# Shaping a nanobody against a DUF2442 protein

The target is a DUF2442 domain-containing protein from Accumulibacter sp., possibly just one domain of it: MDWEVLEARVLEHGRFHVKFADGLEGTVRFAPTAYRGVFAKLRDPEMFRQLYVNGYFVTWPGELDLAPDAMHHFIKESGEWLLQ

The starting binder is a nanobody: QVQLVETGGGLVQAGGSLRLSCAASGRPFELLAMAWFRQAPGTEREFVALISPSGSTKYADSVKGRFVISRDNDKNMAYLQMNSLKSEDTAIYYCGATWAAGSPRPRDEDYYQYWGQGTQVTVSS

This is the structural model for those sequences.
Amino acid sequence: MDWEVLEARVLEHGRFHVKFADGLEGTVRFAPTAYRGVFAKLRDPEMFRQLYVNGYFVTWPGELDLAPDAMHHFIKESGEWLLQ
Amino acid sequence: QVQLVETGGGLVQAGGSLRLSCAASGRPFELLAMAWFRQAPGTEREFVALISPSGSTKYADSVKGRFVISRDNDKNMAYLQMNSLKSEDTAIYYCGATWAAGSPRPRDEDYYQYWGQGTQVTVSS
């Protein structure tokens, strides 16, 4: 069972599509409340669209990784993770 | 959403022990990274301990050997067992949590997305 991220692409500010090694796909969407702590810098659309895949992770510059096991869990459950 | 509530603070004599609890709402708890921070009056919030989803732990040098962080994923709880307490351990203790992973600076408070309201620990000499 692999929550290894294979592909990710930005759909719009605060929203991206992801595909996992096990074939699961879905979206992650950042609620306005999600831009806090280490994720605060992603309120800037230019920063957000710089996401890329690094190993198992969706990553933004500055080594900001989003946990792939959590992302996989919520996408498997409902097709989309509304990160709040 | 993740909501965190700390309990277990109180007044204790130097050399004594306390156990703090952090109850988390939201699922799946086992995939959150959890940490304890503390803040004394007039200071910045400082890192105390963290526990990863896999159970890996790290501690501030000032508490290493005296404090133990743990988690019970069945109960959605994180714990901080504090032994051999000193007056300098007096602070408000905060539980923090995050979905961030990889190589962020997990000792920095900016790493954590969710915080409880805190619980006061007072160590009398």

The target's site includes a helical face (D69, A70, H73, F74, E77), a strand around D65, a stretch from R36 to F39, and the chain's end (W81 to Q84). The nanobody, numbered sequentially rather than by an antibody scheme, meets the helix with its CDR1 loop and spreads CDR3 across the site. All structures here come from a model, and binding effects are predicted from them rather than measured.

Every mutation is in the nanobody, and each design is made from the running best and compared with it.

## 1. L31Y

What does L31Y, in CDR1, do to the starting design?

Computed binding goes up sharply, making this the running best. Like the leucine, the tyrosine rests against the target's D69, A70 and H73, but its broad ring probably covers that helical surface better. In CDR3, W99 gains the target's L83, Y111 gains V38 and Q113 settles against R36, while A101 loses F57.

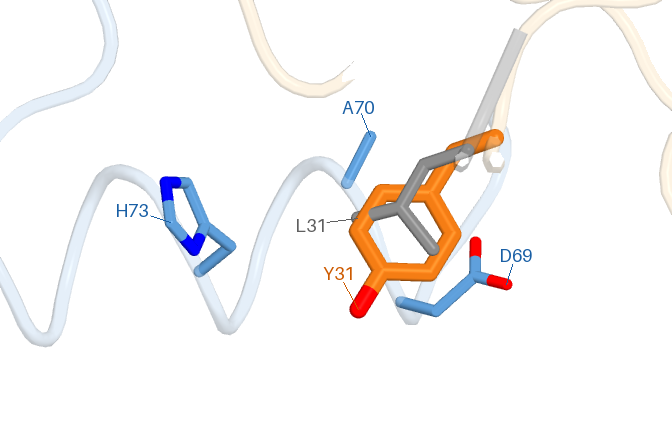
L31Y beside the target's D69, A70 and H73, with the old side chain gray, the new one orange and target residues blue. The close-ups each come from a single predicted structure, whose polar contacts are dashed; the text goes by what most predictions agree on, which may be fewer bonds.

## 2. R27P and Y31F

How does CDR1 respond to R27P with Y31F?

The prediction is essentially level, so the running best stays. Proline lies against the target's F74, which the arginine only grazes, and phenylalanine keeps the tyrosine's partners. The hydroxyl at 31 may matter little, though the two mutations could also offset each other.

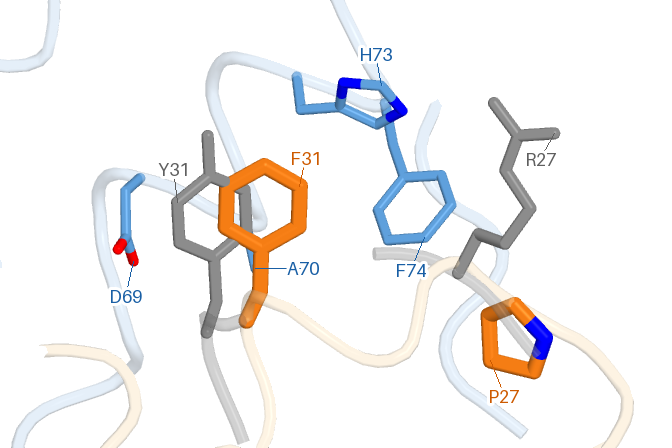
R27P and Y31F with the target's D69, A70, H73 and F74.

## 3. Y31F and S103G

What if Y31F is paired with S103G in CDR3?

This design comes out ahead in the prediction, and both mutations carry forward. F31 keeps the same helix contacts, while G103 only brushes the target's E63 and L64. Nearby, A101 regains the target's F57, and backbone hydrogen bonds form from G102 to D65 and from Y111 to V38. Glycine's flexibility may help the loop settle, but neither mutation is tested alone.

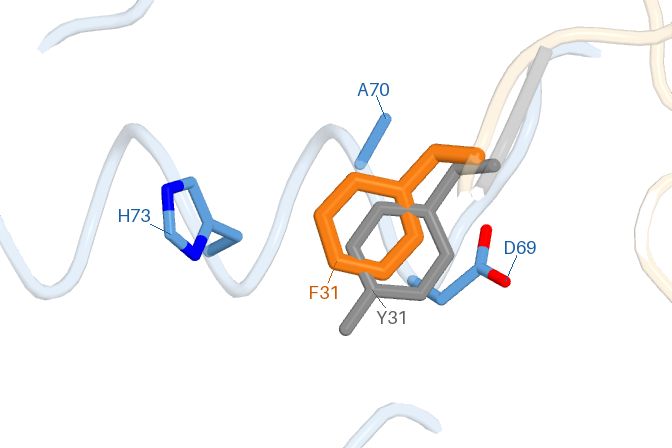
Y31F with the target's D69, A70 and H73.

## 4. P104S and D110F

Where do P104S and D110F, both in CDR3, leave the design?

It is less likely to bind, by the model. P104 rests on the target's V38, whereas serine merely skims E63. F110 keeps the backbone hydrogen bond to V38, but those from G102 to D65 and Y111 to V38 vanish, and A101 loses some contact with D65. Either mutation could be unsettling the loop.

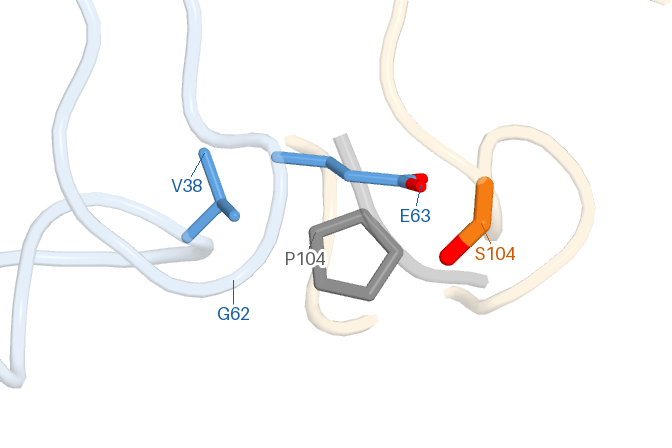
P104S with the target's V38, G62 and E63.

## 5. F31Y and A101H

What follows from combining F31Y in CDR1 with A101H in CDR3?

Computed binding goes down. Position 31 keeps its partners. H101 retains the backbone bond to the target's D65 and touches A67 and P68, but gives up alanine's snug fit against F57 and D65. G102's bond to D65 and P104's contact with V38 also go. Histidine may be too bulky here, although the design does not isolate it.

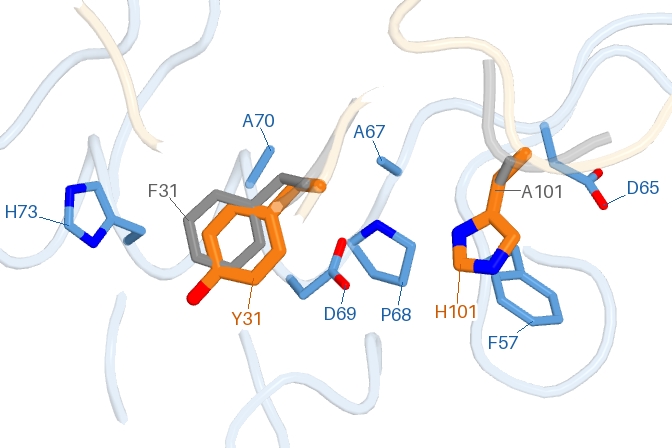
A101H and F31Y with the target's F57, D65, A67, P68, D69, A70 and H73.

## 6. G102P

What happens with G102P alone in CDR3?

The design falls far behind in the prediction. G102 hydrogen-bonds to the backbone of the target's D65, while proline makes no lasting contact. Proline lacks a backbone NH and restricts the chain's shape, either of which could break that pairing. P104's contact and Y111's backbone bond with the target's V38 disappear too.

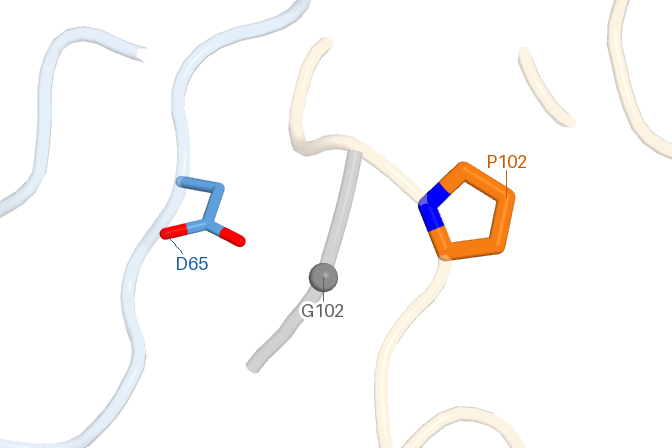
G102P with the target's D65.

## 7. T98S

How does the model respond to T98S, near the start of CDR3?

Computed binding drops steeply. Both threonine and serine lie at the fringe of the target's V38 and F39, so the contacts do not explain the result. Threonine's extra methyl group may help brace the loop.

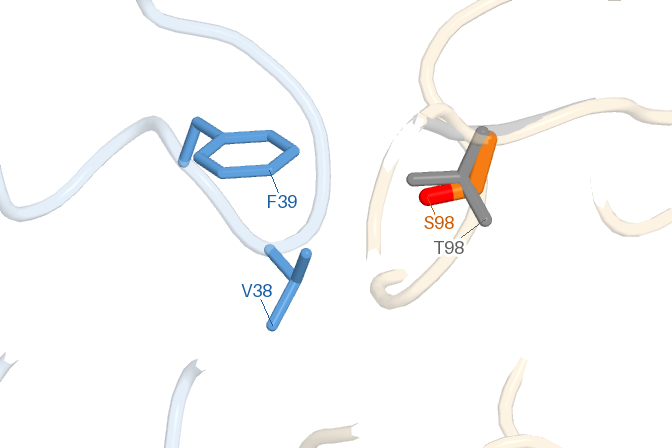
T98S with the target's V38 and F39.

## 8. F31L and Y114K

What comes of F31L in CDR1 together with Y114K in CDR3?

Binding becomes much less likely, by the model, which cannot place the nanobody reliably. The mutations remove one ring from the target's helix and another from R36 and Q84. Leucine at 31 already trails tyrosine in design 1, and lysine could be repelled by R36, so both may contribute.

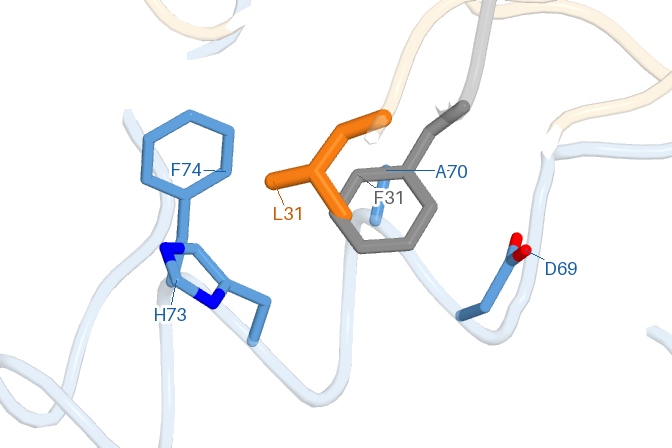
F31L with the target's D69, A70, H73 and F74.

## 9. A100M

How does A100M, in CDR3, compare with the running best?

It comes out far behind in the prediction. Alanine touches the target's F39, and methionine reaches V38 and L64 as well. However, W99 loses the target's L83, G102 its bond to D65, and P104 its contact with V38. The longer side chain seems to gain contacts by displacing its neighbors.

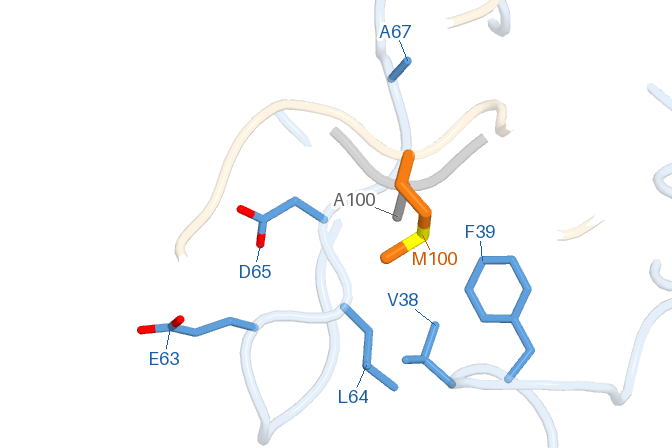
A100M with the target's V38, F39, E63, L64, D65 and A67.

## 10. R27K and Y111Q

What is the effect of R27K in CDR1 plus Y111Q in CDR3?

Computed binding goes down heavily. K27 lies closer against the target's F74, and Q111 still touches V38 but without tyrosine's backbone bond. A100 loses the target's F39, and the backbone bonds from G102 to D65 and D110 to V38 break. With the losses all in CDR3, Y111Q is the likelier cause, though it is not isolated.

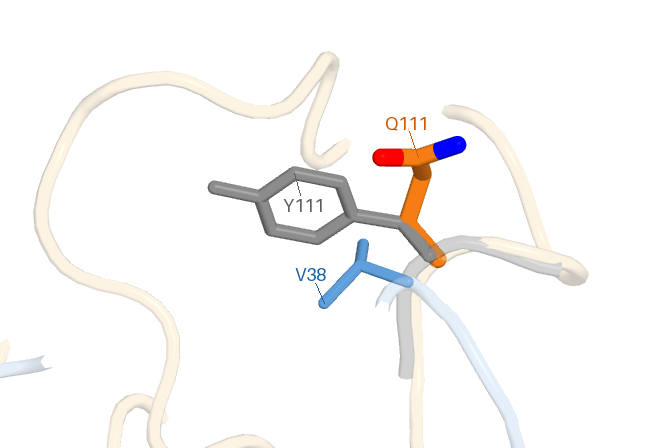
Y111Q with the target's V38.

## 11. Y111S

And what does Y111S do by itself in CDR3?

By the model, this design is far less likely to bind. Tyrosine both presses against the target's V38 and bonds to its backbone, whereas serine hardly reaches it. P104 also loses V38, and a salt bridge from R27 to the target's E77 does not compensate. The large ring probably helps hold the backbone in position.

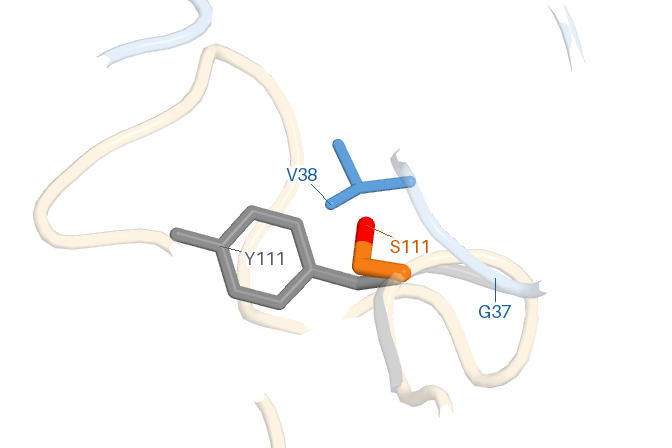
Y111S with the target's G37 and V38.

## 12. P28I and Y114R

How does the design fare with P28I in CDR1 and Y114R in CDR3?

It lands well behind in the prediction. I28 keeps the target's F74 but loses H73. R114 hydrogen-bonds to the backbone of the target's Q84, yet brings positive charge close to R36, a likely penalty. Q113's hydrogen bond shifts from the target's R36 to A34, W99 loses F74 and P104 loses V38, although R27 pairs with E77. Either mutation could be responsible.

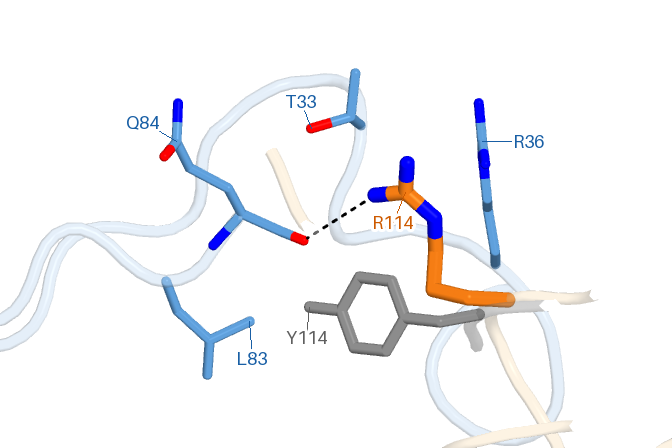
Y114R with the target's T33, R36, L83 and Q84.

## 13. Y111F and Y114F

What happens when Y111F and Y114F remove two hydroxyl groups from CDR3?

There is a large fall in computed binding. F111 keeps tyrosine's contacts with the target's V38, while F114 stays on Q84 but leaves R36. P104 also loses V38. At least one hydroxyl appears to matter, and the lost R36 contact hints at 114 without settling it.

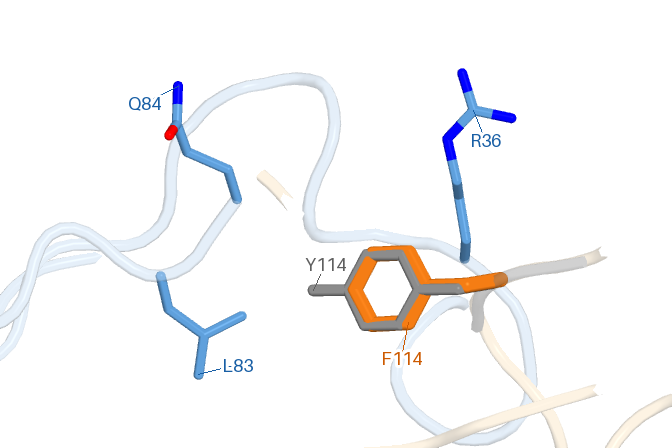
Y114F with the target's R36, L83 and Q84.

## 14. D110R and Y114D

What about the CDR3 pair D110R and Y114D?

The model rates binding as much less likely and finds no dependable arrangement for the complex. Aspartate at 114 might seem to suit the target's R36, but it removes the ring lying against R36 and Q84. D110R meanwhile reverses the charge of a residue whose backbone bonds to the target's V38. Their effects cannot be separated.

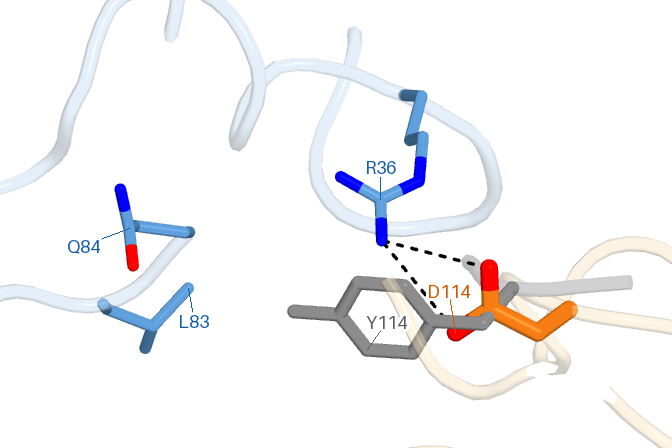
Y114D with the target's R36, L83 and Q84.

## 15. Q113Y

How does Q113Y, late in CDR3, change the prediction?

Computed binding goes down a long way, and the nanobody's placement becomes uncertain. Q113 fits against the target's R36 and F39 and makes a backbone hydrogen bond with R36. A rigid, bulky ring may not fit where the slimmer glutamine does.

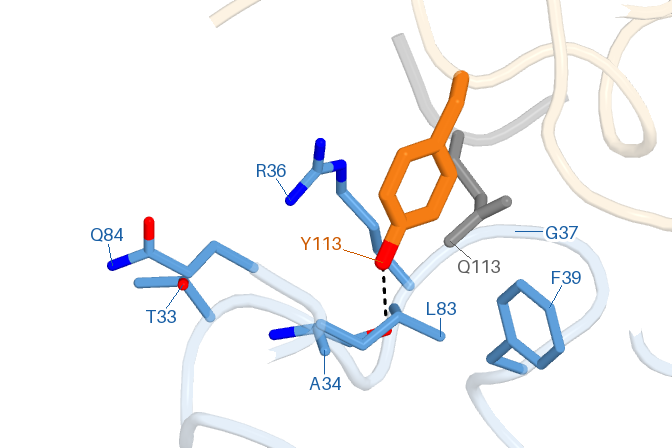
Q113Y with the target's T33, A34, R36, G37, F39, L83 and Q84.

## 16. P28G and F31Y

What results from P28G and F31Y together in CDR1?

The design moves ahead in the prediction and becomes the running best. Glycine gives up most of proline's contact with the target's H73 and F74, while Y31 keeps D69, A70 and H73. R27 now lies against the target's F74 and forms a salt bridge with E77. A more flexible loop may allow this, but neither mutation can be credited alone.

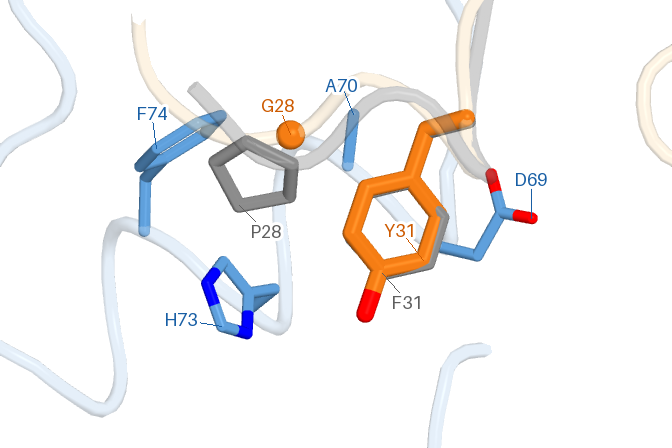
P28G and F31Y with the target's D69, A70, H73 and F74.

## The resulting nanobody

Design 16 is the overall best, carrying P28G, L31Y and S103G relative to the start. Its computed binding is far better than the start's, and its modelled interface is confident.

Final sequence: QVQLVETGGGLVQAGGSLRLSCAASGRGFEYLAMAWFRQAPGTEREFVALISPSGSTKYADSVKGRFVISRDNDKNMAYLQMNSLKSEDTAIYYCGATWAAGGPRPRDEDYYQYWGQGTQVTVSS

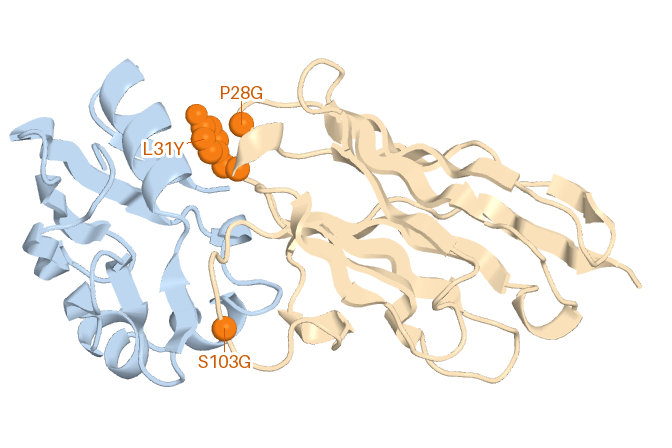
The final complex, with the target pale blue, the nanobody pale orange and side chains that differ from the start as orange spheres.

## What this target wants

On the target's helix, the predictions favor an aromatic ring at binder position 31, with no clear choice between tyrosine and phenylalanine. The best design also sets R27 against the target's F74 and E77. Its glycines at 28 and 103 each arrive alongside another mutation, so their individual value is uncertain.

CDR3 carries most of the interface. W99, never varied, lies against the target's A70, F74, W81 and L83 and bonds to A67's backbone. The predictions favor keeping T98 and the small A100, A101 and G102, with the last two pairing with the backbone of the target's D65. Around the target's R36, V38 and F39, they favor retaining D110, Y111, Q113 and Y114.

They disfavor bulk at 100 and 113, proline at 102, and serine at 98 or 111. On the weaker evidence of paired mutations, they also argue against enlarging A101 or replacing P104 or Y114, including with a positive residue at 114 beside the target's R36.